# Pairing a minibinder strand with a thioesterase

An exposed β-strand poses a particular chemical problem. Its backbone offers hydrogen bonds to almost any strand that lines up beside it, while its side chains alternate between two faces, each with its own mix of charge and shape. A binder has to suit both backbone and side chains. Here the target is a thioesterase from Erythrobacteraceae, and the binder is a 63-residue miniprotein.

Target sequence: MSELLAFGVVQPWDCDVMGHFTVRRYAAVFDDASYQLLWAMTGEPPVAPDGGLGWADVKQVYEYHAEMRAGDLYEITGRPVRLGTSSVTVEYRMQRRGSGDLVASMTSSLVRFDLAARRASPIEGEMRARIEAMLDHSAA

Starting binder: SIIEVEDYFLLNGDRITVEISDEREGDRLRAVIIYETADDAVEVFDGFATRAELEAMVDELLS

A model of the two together, with the target as the first chain:
């Protein structure tokens, strides 16, 4: 099941000379949404308050399917799509409000990371169960 | 226009960005590859390539 993570409006100052929402602004709004999904998946704030365990980015892939212009409204949803021993892959979808058209997507691969040891750490316990539940609801 | 952006994050804090546009020459796509450090960003490729060629360039940069 995808979660609603954000909704907003394309601002004129976030558009290029052709009047289109820029690649950097897409990245910024997806990044904001990622904090919301991380909280939902892990049950903890994106910033590790005790230190020790966090998340390392590995890869992000953005796909752009349609242009957005000033005044266009959008919604961002997201969900995990794959769970490994220490890794999770998540998908974000940006849809134009009204038409529902998919205008952009972002797929992100993350690794659970022990900051002190500087190595991957397993995703276990309640956190793993939360992600598995989100994956099961999304599977068809 | 740009249709895809791929970001690879290296453990040393460096970043590789691949920007792919909808311009084509046969099976080759217009792409730019940027290698970025904390202080600098360098275009290491700007031209037309297949996805396989782009993947190979990224693999070389990651190695």
């Amino acid at each position: 099941m995808s979660e609603l993570l954000a909704f907003g409006v394309v601002q004129p100052w976030d558009c290029d000379v052709m009047g289109h929402f820029t690649v950097r602004r897409y990245a910024a709004v997806f990044d904001d949404a990622s904090y919301q999904l991380l909280w939902a998946m892990t049950g903890e704030p994106p910033v590790a308050p005790d230190g020790g365990l966090g998340w390392a980015d590995v890869k992000q892939v953005y796909e752009y399917h349609a242009e957005m212009r000033a005044g266009d409204l959008y919604e961002i949803t997201g969900r995990p799509v794959r769970l490994g021993t220490s890794s999770v892959t998540v998908e974000y979808r940006m849809q134009r409000r009204g038409s529902g058209d998919l205008v952009a997507s972002m797929t992100s691969s993350l690794v659970r990371f022990d900051l002190a040891a500087r190595r991957a750490s397993p995703i276990e316990g309640e956190m793993r169960a939360r992600i598995e539940a989100m994956l099961d609801h999304s599977a068809a | 226009s740009i249709i895809e952006v791929e970001d690879y994050f290296l453990l040393n804090g460096d970043r590789i960005t691949v920007e792919i546009s909808d311009e084509r020459e046969g099976d080759r796509l217009r792409a730019v590859i940027i290698y970025e450090t904390a202080d600098d960003a360098v275009e290491v490729f700007d031209g037309f390539a297949t996805r396989a060629e782009l993947e190979a360039m990224v693999d070389e940069l990651l190695s």

All structures and binding effects here are computed, so they are plausible guesses and not measurements.

The site centres on the target's strand from Asp57 to Tyr64, where aromatic, aliphatic and charged residues lie side by side. The binder's first strand runs antiparallel to it, with binder Ile3, Val5, Asp7 and Phe9 making backbone hydrogen bonds to target Tyr64, Tyr62, Gln60 and Val58, respectively. Every change is in the binder, and each variant is compared with its parent, the best design up to that point.

## p.Ile3Val

Q: Is complex formation predicted to be favoured or disfavoured by p.Ile3Val?

A: Neither, and the parent stays. Binder residue 3, near the start of the first strand, makes the same backbone hydrogen bond with target Tyr64 as either isoleucine or valine. Both are β-branched and suit a strand, so the lost carbon probably matters little.

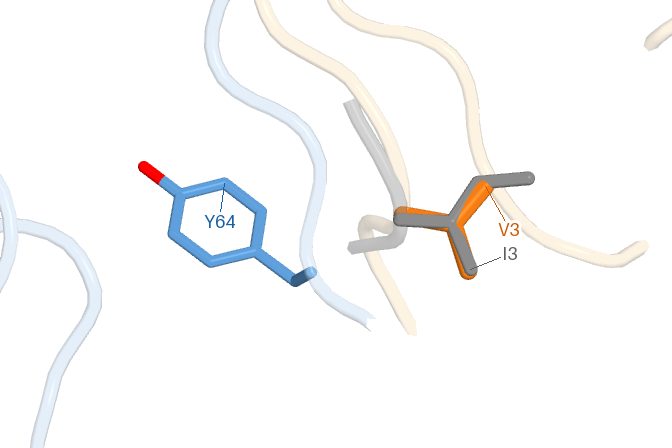
Close-up of p.Ile3Val by target Tyr64, with the old side chain gray, the new one orange and target residues blue. The close-ups each come from a single predicted structure, whose polar contacts are dashed; the discussion ignores those that don't recur across predictions.

## p.Tyr8His

Q: Any predicted binding penalty from p.Tyr8His?

A: None, and no bonus either, so Tyr8 is retained. Histidine lies against target Lys59 just as tyrosine does. The smaller, more polar ring seems to serve equally well beside this flexible side chain.

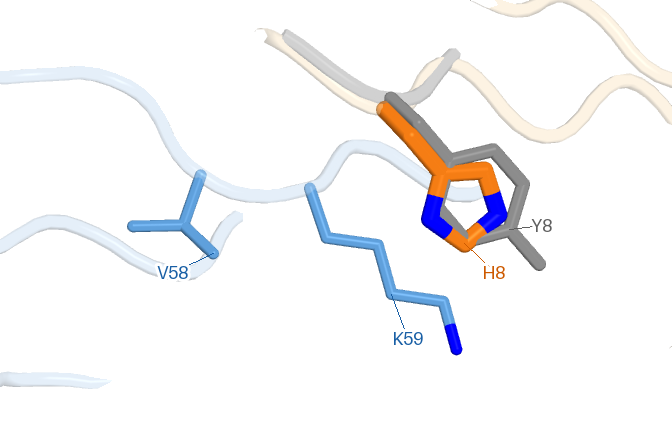
The p.Tyr8His change beside target Val58 and Lys59.

## p.Glu6Gly

Q: What is the computed verdict on p.Glu6Gly?

A: Strongly detrimental, and the change is dropped. Binder Glu6 rests on target Val61 in the middle of the paired strand, whereas the glycine variant cannot be placed on the target with confidence. Glycine removes the side chain and frees the backbone, which may loosen the whole pairing.

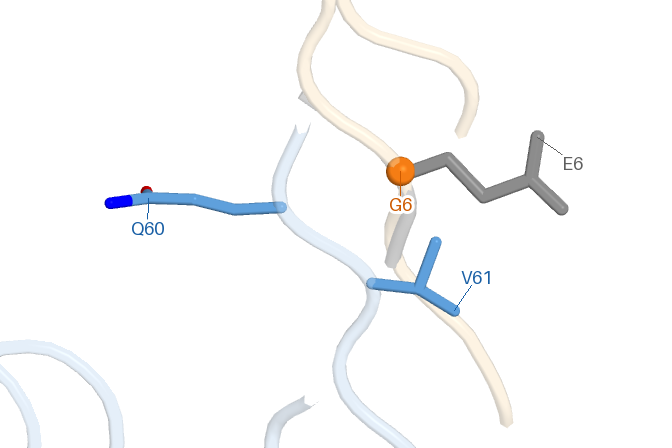
The p.Glu6Gly change with target Gln60 and Val61.

## p.Ile2Trp

Q: Does the prediction favour or disfavour the complex with p.Ile2Trp?

A: It disfavours it, so Ile2 stays. In the loop leading into the binder's first strand, isoleucine sits against target Tyr64. Tryptophan only grazes Tyr64 and His65, suggesting that its broad, rigid ring cannot settle where the compact side chain does.

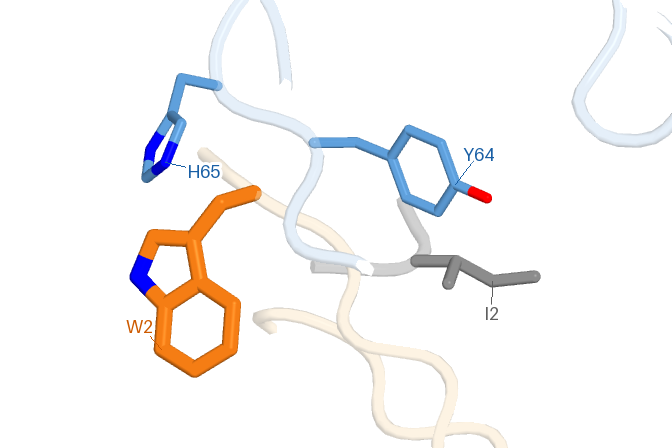
The p.Ile2Trp change near target Tyr64 and His65, with the old binder laid onto the new pose.

## p.Phe9Val

Q: Is a binding penalty expected from p.Phe9Val?

A: Yes, a large one, and the parent stands. Binder Phe9 lies across target Asp57, Val58 and Gln60 and makes a backbone hydrogen bond with Val58. Valine merely brushes Asp57 and Val58, and the hydrogen bond is lost. It is probably too short to cover the patch that holds this end of the strand.

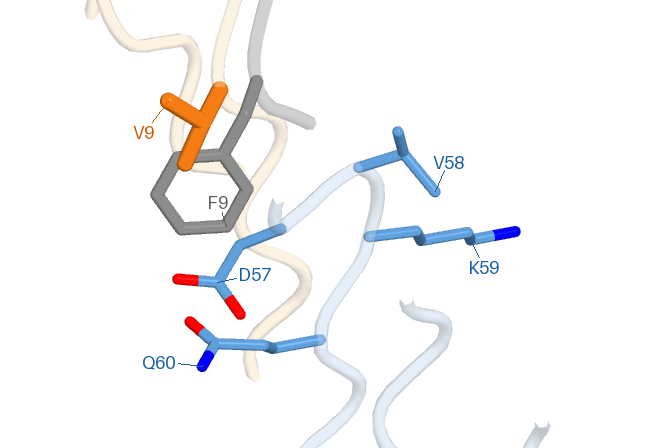
The p.Phe9Val change among target Asp57, Val58, Lys59 and Gln60.

## p.Glu4Arg

Q: What is the predicted verdict on p.Glu4Arg?

A: Beneficial, and this variant becomes the parent. Binder residue 4 keeps its contact with target Val61, and arginine adds a salt bridge to target Glu63. Swapping a negative charge for a positive one plausibly turns repulsion into attraction. Farther along, the backbone of binder Leu11 gains a hydrogen bond to target Arg118, which may also contribute.

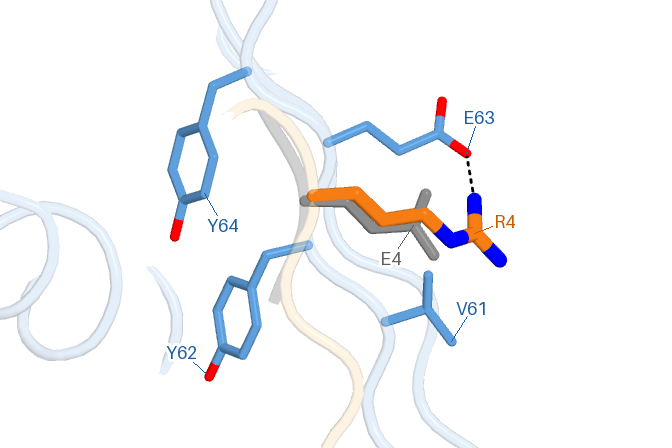
The p.Glu4Arg change alongside target Val61, Tyr62, Glu63 and Tyr64.

## p.Phe9Val with Arg4 in place

Q: In this parent, is the modelled complex favoured or disfavoured by p.Phe9Val?

A: Strongly disfavoured, and Phe9 is kept. This time valine preserves the backbone hydrogen bond with target Val58, but it loses the ring's packing against Asp57, Val58, Lys59 and Gln60. A large loss despite intact backbone pairing points to the side chain as the important part.

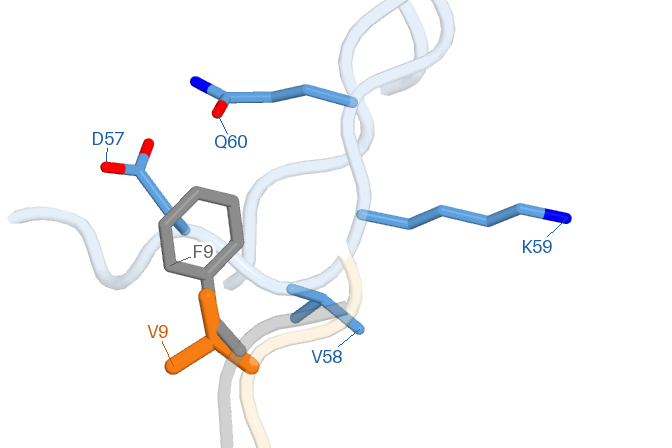
The p.Phe9Val change in the Arg4 binder, with target Asp57, Val58, Lys59 and Gln60.

## p.Val5Tyr

Q: Any computed binding penalty from p.Val5Tyr?

A: Yes, a penalty, so Val5 remains. In this parent, valine contacts target Tyr62 through both its side chain and a backbone hydrogen bond. Tyrosine keeps these interactions and also reaches target Tyr64, so the contacts do not explain the loss. The larger ring may fit awkwardly between the target's own rings.

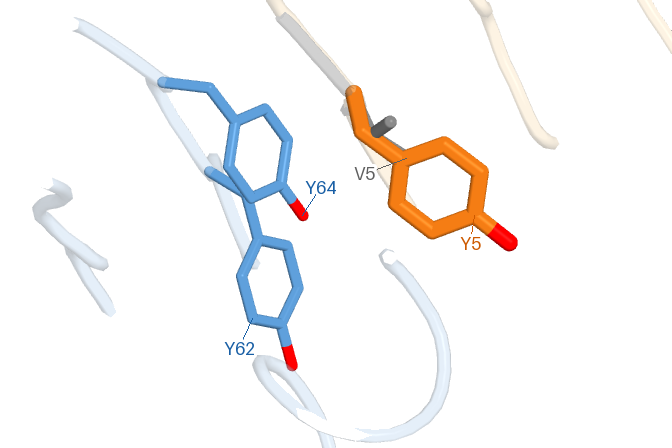
The p.Val5Tyr change next to target Tyr62 and Tyr64.

## p.Glu6Phe

Q: What verdict does the prediction give on p.Glu6Phe?

A: Detrimental, and it is not carried forward. Phenylalanine meets target Val61 as glutamate does, and binder Arg4 gains packing against target Glu63, so no lost contact accounts for the result. One possibility is that glutamate's negative charge suits the nearby target Lys59, although no salt bridge appears between them.

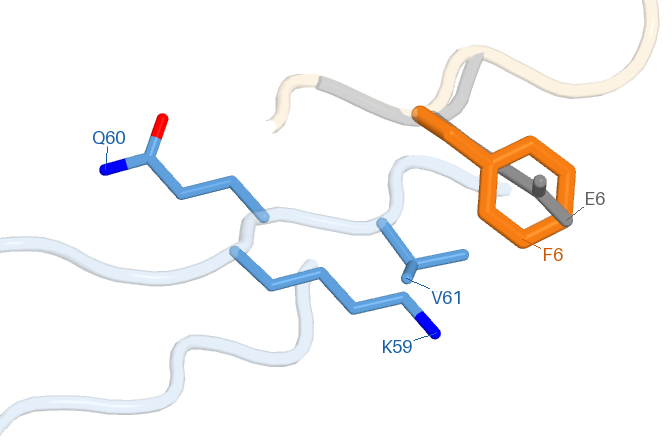
The p.Glu6Phe change with target Lys59, Gln60 and Val61.

## p.Ser1Lys

Q: Is complex formation expected to be favoured or disfavoured by p.Ser1Lys?

A: Neither, and the parent is unchanged. At the binder's N-terminus, serine and lysine alike make only glancing contact with target Glu67. Opposite charges could attract here, but a chain end is probably too mobile and solvated to hold such a pair.

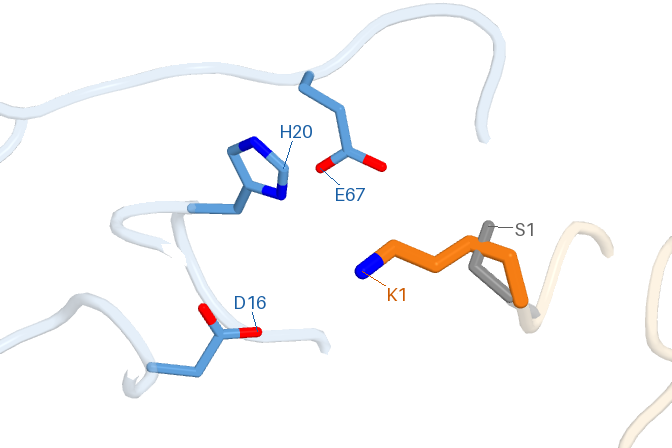
The p.Ser1Lys change near target Asp16, His20 and Glu67.

## p.Phe9Leu

Q: Does p.Phe9Leu carry a predicted binding penalty?

A: Yes, and Phe9 stays. Leucine keeps the backbone hydrogen bond with target Val58 and, like phenylalanine, touches Asp57, Val58, Lys59 and Gln60. The penalty is smaller than with valine, which suggests that reach helps but that a broad, flat ring covers this surface best.

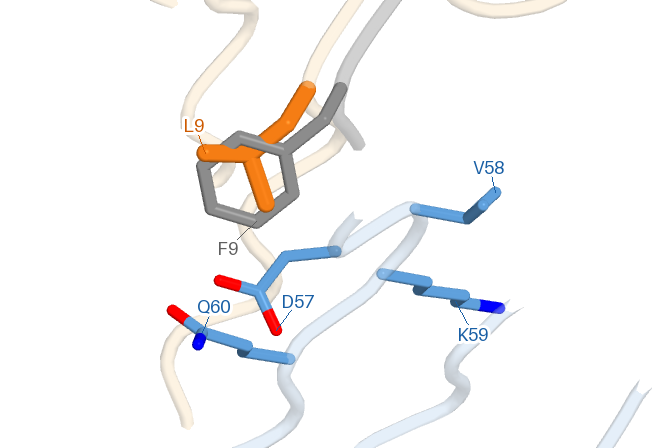
The p.Phe9Leu change against target Asp57, Val58, Lys59 and Gln60.

## p.Glu6Lys

Q: What is the modelled verdict on p.Glu6Lys?

A: Strongly detrimental, and Glu6 is retained. Where glutamate rests on target Val61, lysine leaves the binder without a reliably predicted position. Its charge could repel target Lys59 and binder Arg4. Together with the glycine and phenylalanine results, this suggests that residue 6 needs both a side chain and a negative charge.

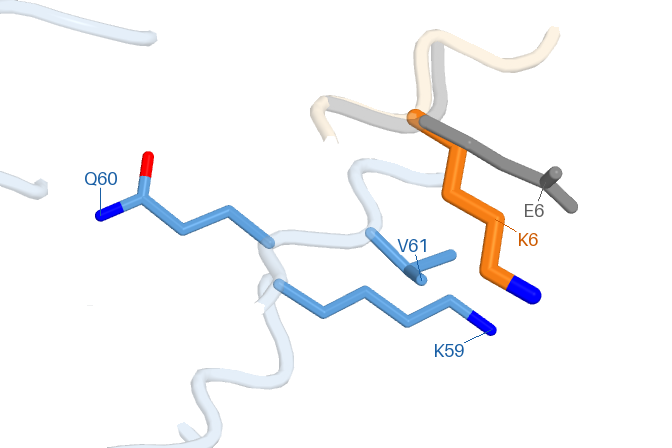
The p.Glu6Lys variant laid onto the earlier design's pose, with target Lys59, Gln60 and Val61.

## p.Asp7Ile

Q: Is the computed complex favoured or disfavoured by p.Asp7Ile?

A: Favoured, and this variant, which also carries Arg4, becomes the parent. Binder residue 7 makes the same backbone hydrogen bond with target Gln60 before and after, so no new contact explains the gain. Aspartate is a poor strand former and β-branched isoleucine a good one, so the change may steady the binder in its pairing shape.

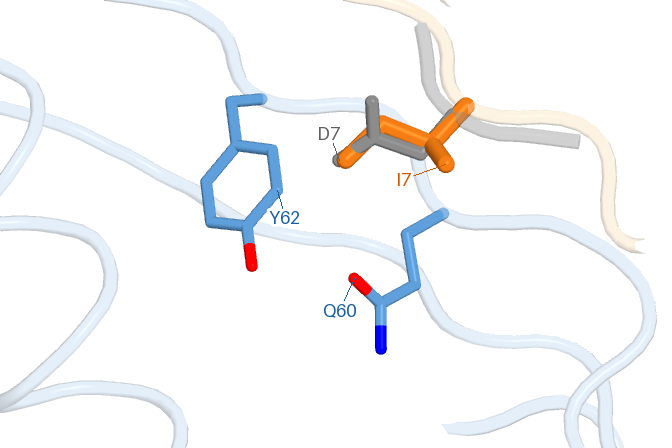
The p.Asp7Ile change opposite target Gln60 and Tyr62.

## p.Tyr8Asp

Q: Any expected binding penalty from p.Tyr8Asp?

A: None, but no bonus, so the parent stays. Aspartate contacts target Lys59 as tyrosine does, and forms no salt bridge despite its opposite charge. With histidine also tolerated, binder position 8 appears undemanding.

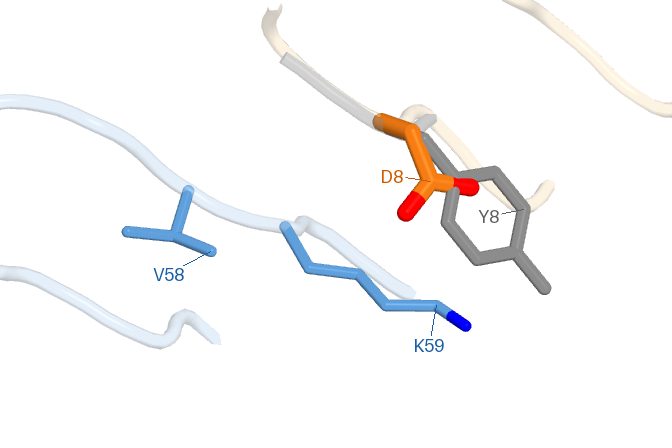
The p.Tyr8Asp change beside target Val58 and Lys59.

## p.Ile3Tyr

Q: What is the computed verdict on p.Ile3Tyr?

A: Neutral, and Ile3 is kept. Tyrosine preserves the backbone hydrogen bond with target Tyr64 and adds packing against Tyr64 and Val23. Binder Ile2 gains a backbone hydrogen bond with Tyr64 and contact with target His65, and binder Arg4 settles against target Glu63. However, binder Val5 loses its packing on target Tyr62, so gains and losses may cancel.

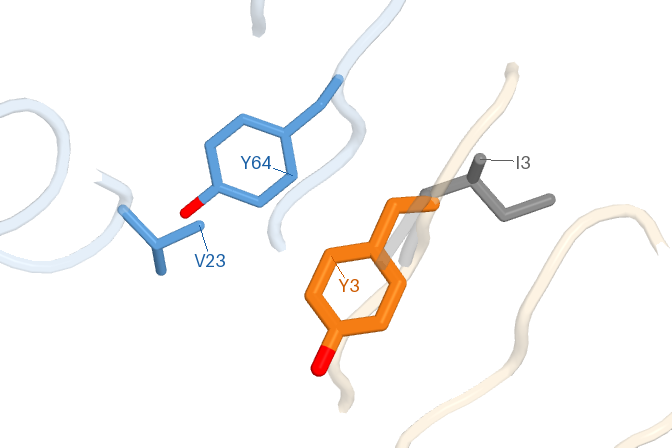
The p.Ile3Tyr change with target Val23 and Tyr64.

## p.Leu11Glu

Q: Is p.Leu11Glu predicted to favour or disfavour complex formation?

A: Neither, and it is not adopted. In this parent, binder Leu11, in the loop after the first strand, only skims target Arg118. Glutamate makes no lasting contact with the target at all, so its charge probably faces water instead of pairing with the arginine.

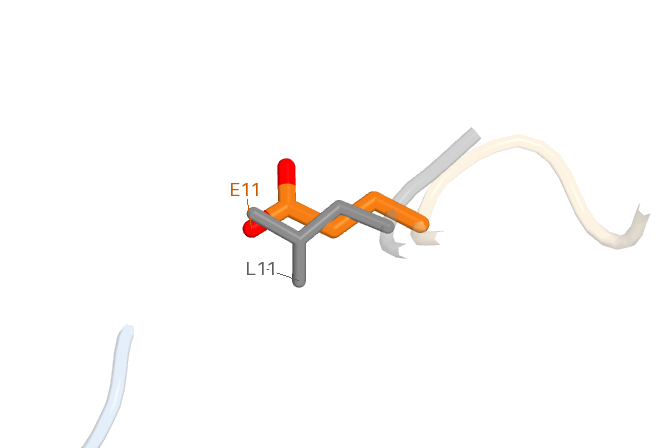
The p.Leu11Glu change, with no target residue close enough to be drawn.

## p.Ile7Gln

Q: Is there a modelled binding penalty from p.Ile7Gln?

A: Yes, a penalty, and Ile7 stays. The backbone hydrogen bond with target Gln60 persists, so the contacts again leave the difference unexplained. Glutamine is uncharged yet also falls short of isoleucine, suggesting that branching or hydrophobicity matters here, beyond the removal of aspartate's charge.

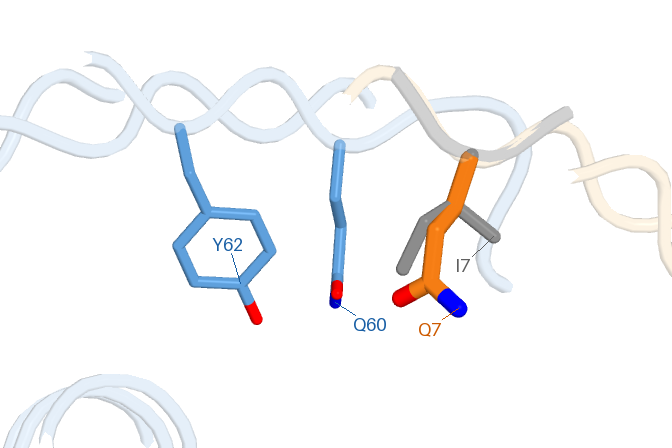
The p.Ile7Gln change opposite target Gln60 and Tyr62.

## p.Val42Thr

Q: What is the predicted verdict on p.Val42Thr?

A: Neutral, and the parent stands. Residue 42 lies in the binder's fourth strand and makes no persistent target contact as either valine or threonine. The two have similar shapes, so the fold is probably little disturbed.

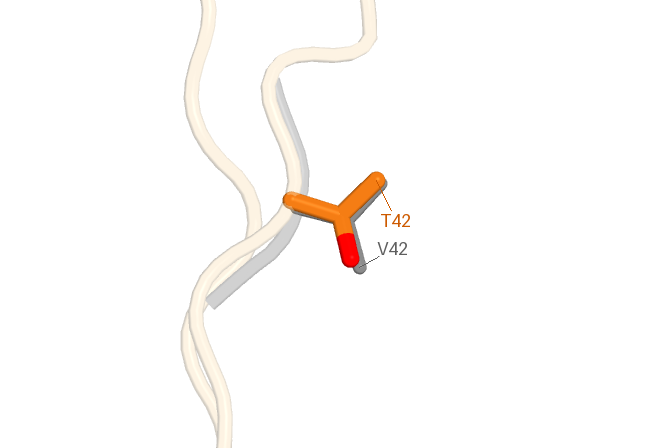
The p.Val42Thr change, with no target residue near enough to be shown.

## The best design: p.Glu4Arg/p.Asp7Ile

The best design carries p.Glu4Arg/p.Asp7Ile. It is predicted to bind far better than the starting binder, and its interface is modelled with confidence.

Final binder: SIIRVEIYFLLNGDRITVEISDEREGDRLRAVIIYETADDAVEVFDGFATRAELEAMVDELLS

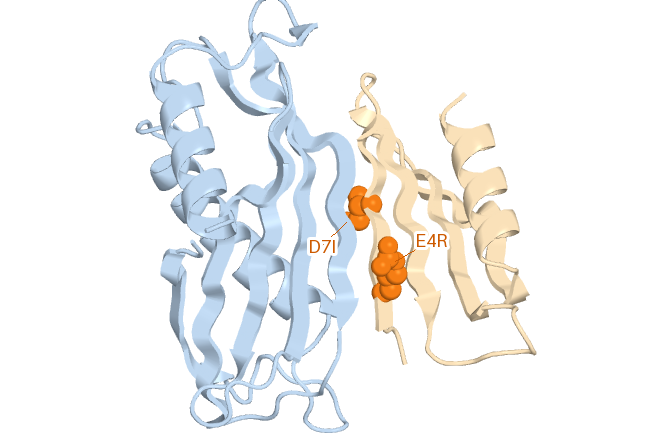
The whole final complex, with the target pale blue, the binder pale orange and side chains that differ from the start as orange spheres.

## What this target wants from a binder

The predictions favour a strand that pairs through its backbone with target Val58, Gln60, Tyr62 and Tyr64. On one face of the binder strand, they favour phenylalanine at position 9 to cover target Asp57 to Gln60, and compact, β-branched hydrophobic residues at positions 5 and 7. On the other face, they favour arginine at position 4 to pair with target Glu63, and glutamate at position 6, against target Val61 and near Lys59.

Binder positions 1, 3, 8, 11 and 42 tolerate the changes tried, and charges placed at 1, 8 and 11 bring no predicted gain. The changes to avoid are a smaller aliphatic side chain at position 9, bulky rings at 2 or 5, aspartate or glutamine at 7, and the loss of Glu6, especially to glycine or lysine. Extra contacts alone are a poor guide, since the predictions seem to reward side chains that both fit the target and support the strand.